User: What is the target, and where does the binder sit on it?

Expert: The target is an EACC1-associated type of caspase from Streptomyces, possibly a single domain of the protein. The site combines a strand, neighboring helices and the loop at the start of the chain. All structures and outcomes here are model predictions, with no experiment behind them.

User: The binder is a 76-residue minibinder, and these are the sequences.

Target: MVALADPARSEAVPVGVHDYVNLEGLPAVARNVEGLRQALTDPAVWGLPASACTVISQPGDVGLVLDTVREKARRASDTLFVYYAGHGLTDPHTDELYLALPHSDREREYTSLRYEYLRRAVLDVQASTQRAVLILHCCYSGRADRGSGRGRGNVSAHRVRPVPPCPRPGRPTPRSPVS

Starting binder: MSERRIVLFVDAGFRSRRRAERVAAALRRLGLDVERDFERGIIIDLPGLPDLGPDFLSDPRLRARFLRMLRRILRR

Predicted complex (target, then binder):
């Protein structure tokens, strides 16, 4: 018999961004986030109480996301589970990862959620917390590939480059290694 | 390019490197490509998960693999 993290002492924050002003829409994100909410709260899977699963869909600003995650981090005495689905963007000069929100504008970086800030919020769990989980389900779509666009060995293991061919701002080359 | 990625960070909340490593090993046994960095968590590429296009939880095989991954991550 497998013992799981205690759902009565855990919190989840699924975040989904599916409709964008400046980027290509990702309509399946809304369905995937709802499916995740259903799986996390299903007693046959984990059994998280519905009140402990806080879905954020189409957040209008970075502060809403970060404040919510920090609040849940303070409440989760066993496990904090945070999930983001949407577009991932990188700054071409710094390789910093940003997570797009509905009105994100690549020329105005403060319109996007900096991954490092989200990571810090997730790690702001109580000392007694058994586990903090962050899942980034970002679109790096196959139009993009990029394999070749990686500029360096895995020095910053968290950098994940979205590569256009999600045609957007500014990332040029898709380079597809044929499988 | 059609490669898709999920990045998983599993960090200080495990309270030990051994616990985090056990989760990573379990995920590898499910066929996931796992890279782990204690300072930054565990990075996981989930083979077989679709891009953010079709609803991947509706495919029973992909759903079952995802749920197995989820249970491994949540295992005490």

How do they meet?

Expert: The binder's first strand runs along target Leu134 to Tyr140. Binder Phe56 and Leu57 lie against the target helix carrying Asn32 and Leu36, while the binder's second helix covers target Leu40, Val45 and Phe81. Each candidate is compared with the parent sequence, the best design up to that point.

User: What does aspartate 37 to glutamate do, in the binder's second strand?

Expert: Computed binding is about unchanged, so the parent sequence stays. The aspartate only grazes target Ala157, and the longer glutamate finds no lasting partner. The binder repositions, gaining some strand contacts and losing one with target Ala5, to no net benefit.

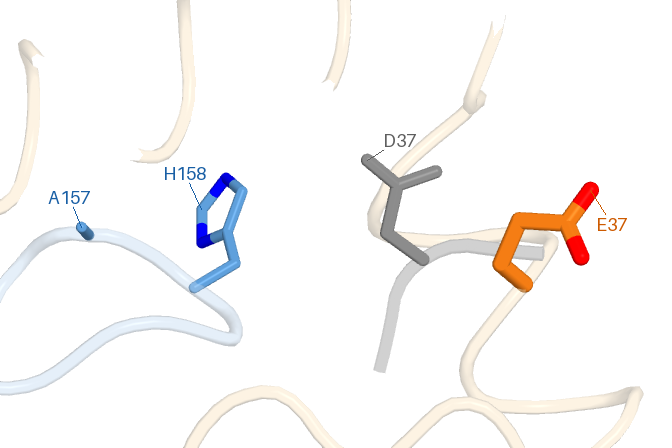
Aspartate 37 to glutamate near target Ala157 and His158, with the old side chain gray, the new one orange and target residues blue. These views use one predicted model apiece and draw its polar contacts as dashes; the text follows the consensus of the predictions, so the two can differ.

User: And arginine 19 to glutamate, in the first helix?

Expert: The candidate ranks level with the parent sequence and is not kept. The arginine brushes target Gln130; after the binder moves, the glutamate brushes target Arg131. Opposite charges could attract, but no salt bridge forms.

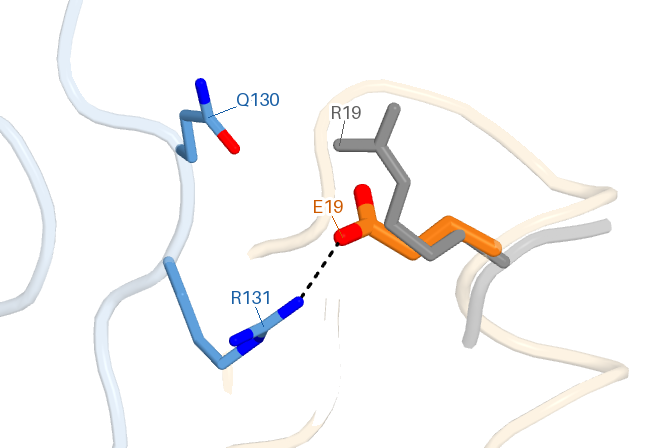
Arginine 19 to glutamate, with target Gln130 and Arg131.

User: What about phenylalanine 14 to aspartate, in the first strand?

Expert: The calculation has no real preference, and phenylalanine stays. Neither side chain holds a contact with the target. In the altered arrangement, binder Arg19 hydrogen-bonds to the backbone of target Gln130 but also approaches the like-charged Arg131, effects that may offset each other.

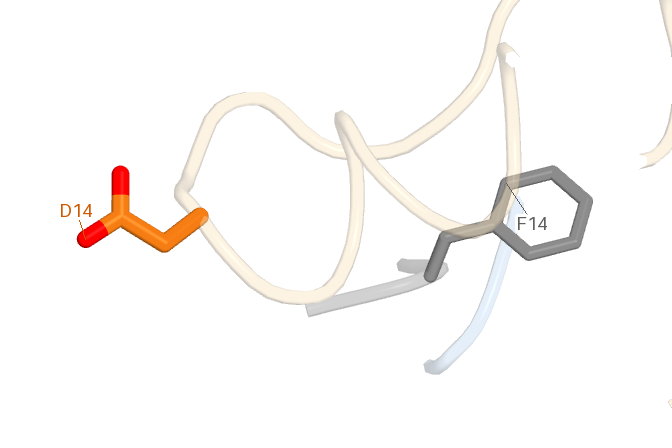
Phenylalanine 14 to aspartate, with the old binder overlaid on the new pose and no target residue near enough to draw.

User: How does arginine 15 to glutamine fare, in the adjoining loop?

Expert: It comes out about even in the prediction, so it is dropped. The arginine hydrogen-bonds to the backbone of target Ala127, whereas the shorter, neutral glutamine rests against target Gln130. The binder also resettles, pairing its Asp11 backbone with target Ala132, without an overall gain.

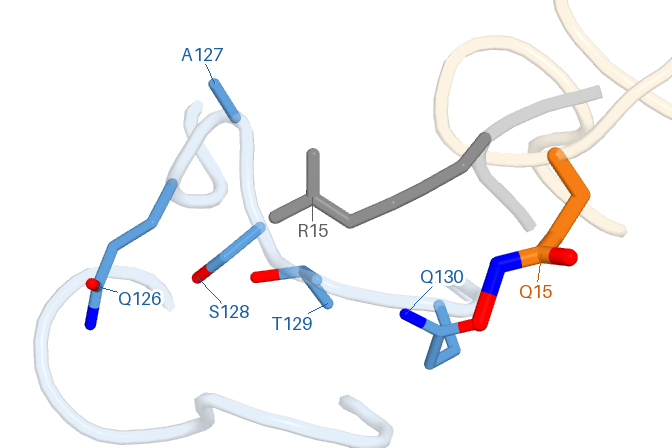
Arginine 15 to glutamine beside target residues Gln126 to Gln130.

User: What happens with glycine 13 to alanine, in the first strand?

Expert: Computed binding goes up by a large margin, and this becomes the parent sequence. The glycine has no stable contact, but the alanine forms a backbone-to-backbone hydrogen bond with target Ala132. The binder takes up a new position, in which its Glu3 bonds with the backbone of target Gly142 and its Arg4 forms a salt bridge with target Glu24 and touches Cys139. Contacts with target Cys138 and Ala5 are lost.

Alanine restricts the backbone more than glycine does, so it plausibly steadies the strand and helps it pair along the target.

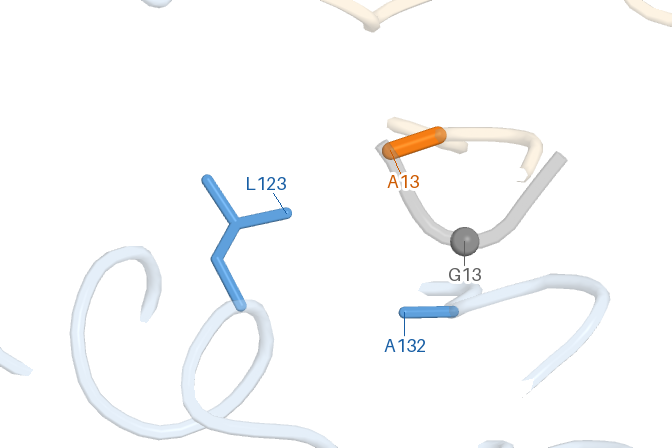
Glycine 13 to alanine near target Leu123 and Ala132, with the old binder overlaid on the new pose.

User: What about arginine 75 to glutamate, near the binder's end?

Expert: The ranking hardly moves, and arginine is retained. Both residues lie against target Val2 and hydrogen-bond through their backbone to target Arg131. A backbone bond needs no particular side chain, which may be why reversing the charge is tolerated.

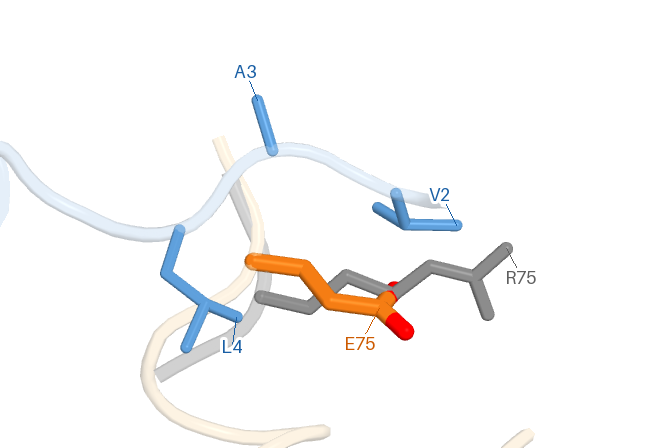
Arginine 75 to glutamate, with target Val2, Ala3 and Leu4.

User: And leucine 67 to tyrosine, in the second helix?

Expert: This substitution is neither favored nor disfavored, so leucine stays. Leucine touches target Val45, and the larger ring reaches Ala39 as well, while binder Asp55 loses its packing against target Arg31. There seems to be room for extra bulk, but no reward for it.

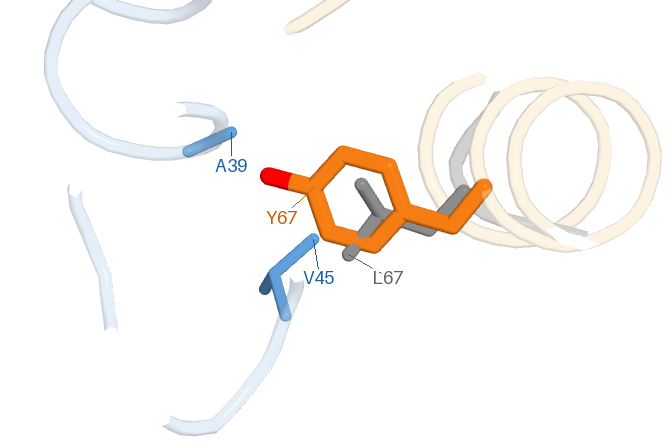
Leucine 67 to tyrosine against target Ala39 and Val45.

User: What does aspartate 45 to arginine do, in the third strand?

Expert: It comes out ahead in the prediction and is carried forward. The aspartate has no persistent partner, and the arginine only skims target Pro164. The binder shifts, and its Asp55 loses packing against target Arg31. These contacts do not explain the gain, which might come from the repositioning or from an effect within the binder.

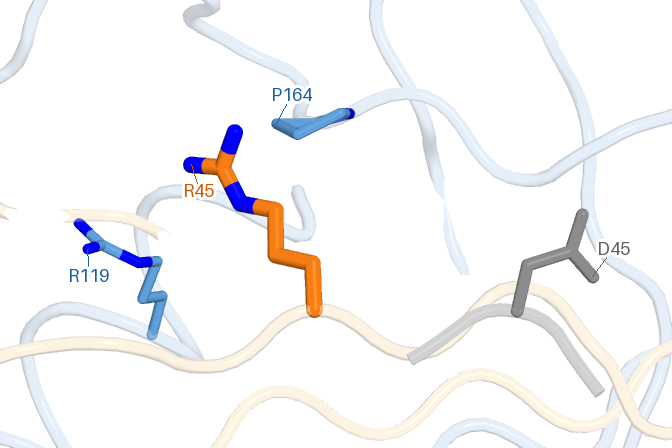
Aspartate 45 to arginine near target Arg119 and Pro164, with the old binder overlaid on the new pose.

User: At the same position, what about arginine 45 to histidine?

Expert: That candidate ranks lower, so arginine remains. Histidine settles against target Cys166, a firmer contact than arginine makes with Pro164, so direct contact does not account for the result. Arginine's length or positive charge may matter, since it outranks both aspartate and histidine.

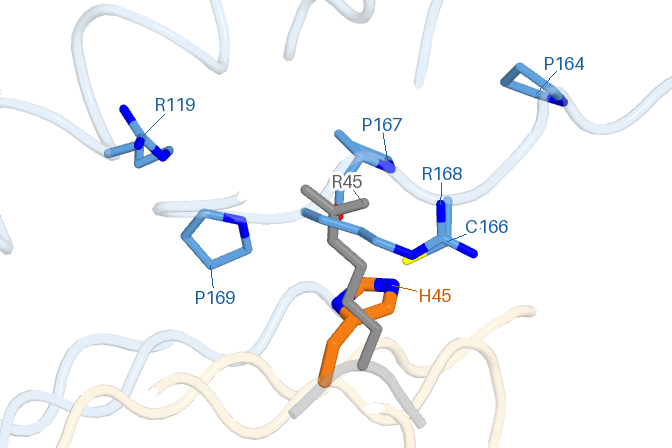
Arginine 45 to histidine, with target Arg119, Pro164 and Cys166 to Pro169.

User: How does arginine 75 to alanine compare?

Expert: Computed binding holds roughly steady, and the parent sequence stands. The small alanine gives up the contact with target Val2 but keeps the backbone bond to target Arg131. Elsewhere, binder Phe56 loses its hydrogen bond to target Asn32. As with glutamate, the side chain at 75 appears to matter little.

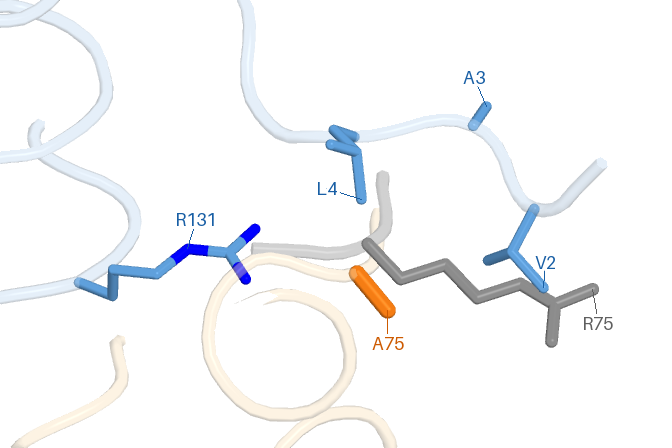
Arginine 75 to alanine, with target Val2, Ala3, Leu4 and Arg131.

User: And aspartate 11 to glutamine, in the first strand?

Expert: The prediction is essentially a tie, so aspartate is kept. In the parent sequence it hydrogen-bonds to target Tyr115, forms a salt bridge with Arg119 and pairs with the Leu134 backbone. Glutamine preserves the hydrogen bonds and simply leans on Arg119, suggesting that the charge is dispensable when those bonds survive.

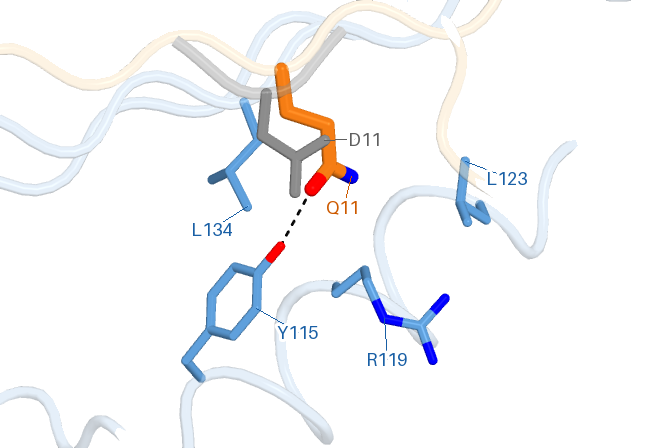
Aspartate 11 to glutamine among target Tyr115, Arg119, Leu123 and Leu134.

User: What about glutamate 39 to valine, in a loop?

Expert: It makes no appreciable difference to the ranking and is not adopted. In the starting design, this residue's backbone bonds to target Arg119, but that link is absent from the parent sequence. Neither glutamate nor valine now engages the target consistently.

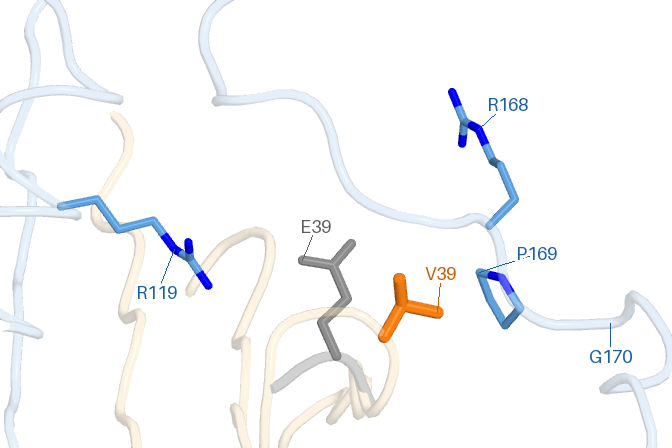
Glutamate 39 to valine, with target Arg119, Arg168, Pro169 and Gly170.

User: What happens with isoleucine 6 to tryptophan, in the first strand?

Expert: The calculation favors it, and it becomes the parent sequence. Isoleucine here touches only target Cys139, while tryptophan also reaches Leu26, Val29, His137 and Cys138. Its broad ring probably fills a largely nonpolar hollow between the target's strand and helix that isoleucine cannot span. Binder Arg4 also gains packing against target Glu24, and a backbone bond to target Asn32 passes from binder Pro54 to Leu57.

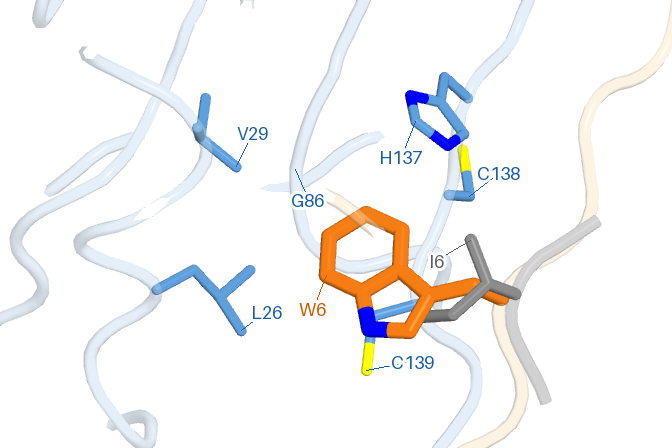
Isoleucine 6 to tryptophan among target Leu26, Val29, Gly86, His137, Cys138 and Cys139.

User: And glycine 48 to alanine, in a loop?

Expert: Computed binding stays much the same, so glycine remains. Glycine makes no lasting contact, and the added methyl group only grazes target Arg161 and Val163. Binder Asp11 and Ala13 gain contact with target Leu123, while binder Arg19 loses a hydrogen bond to target Gln130. Unlike at position 13, alanine brings no new backbone pairing.

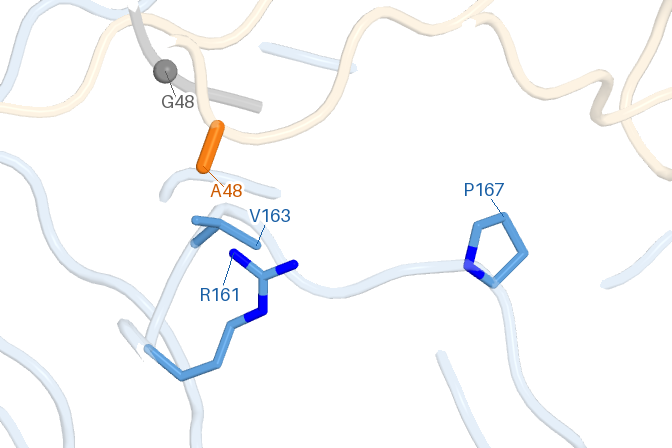
Glycine 48 to alanine near target Arg161, Val163 and Pro167.

User: How does leucine 52 to valine fare, further along that loop?

Expert: It ranks alongside the parent sequence and is not taken up. Leucine's backbone hydrogen-bonds to target His137, whereas valine makes only glancing contact with it. Binder Phe9 meanwhile trades target Pro164 for Val160. The lost bond evidently costs little in the prediction.

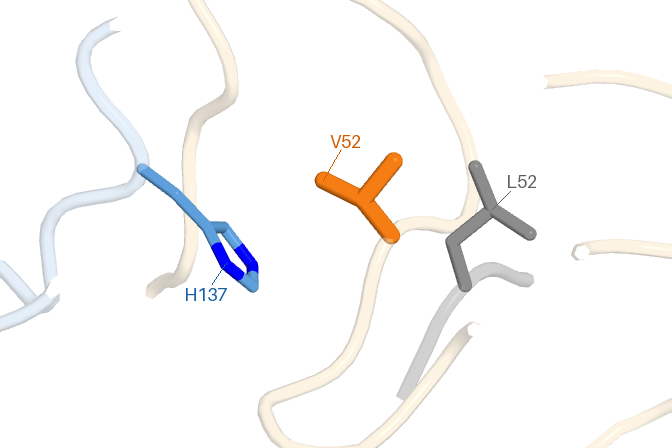
Leucine 52 to valine beside target His137.

User: Which design is best overall?

Expert: The best carries glycine 13 to alanine, aspartate 45 to arginine and isoleucine 6 to tryptophan. It ranks far above the start, and its interface is predicted with confidence.

Final binder: MSERRWVLFVDAAFRSRRRAERVAAALRRLGLDVERDFERGIIIRLPGLPDLGPDFLSDPRLRARFLRMLRRILRR

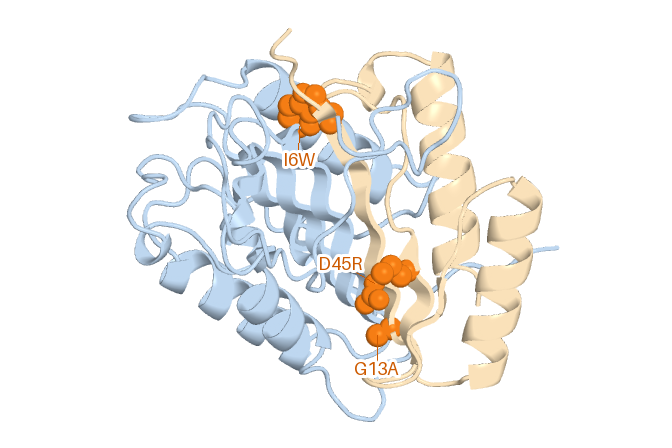
The whole final complex, with the target pale blue, the binder pale orange and side chains that differ from the start as orange spheres.

User: What does this target want from a binder?

Expert: The predictions favor a strand whose backbone pairs along the target: binder Arg5, Val7, Phe9, Asp11 and Ala13 meet target Tyr140, Cys138, Leu136, Leu134 and Ala132, respectively. They favor alanine over glycine at binder position 13, a large aromatic ring at 6, and a polar side chain at 11 that can hydrogen-bond to target Tyr115. Arginine is preferred at 45, for unclear reasons.

Binder Phe56, Leu57, Phe66, Leu67, Leu70, Ile73 and Leu74 supply nonpolar packing, and Arg4 and Asp55 form salt bridges with target Glu24 and Arg31. Most of these are never varied, so their importance is inferred from contacts alone. The tail appears to hold largely through its backbone.

The choices to avoid are glycine at 13, aspartate or histidine at 45, and a side chain at 6 too small to span the hollow. Changing the charge at 75, enlarging 67 or altering marginal positions such as 37, 39 and 48 brings no predicted gain in these candidates.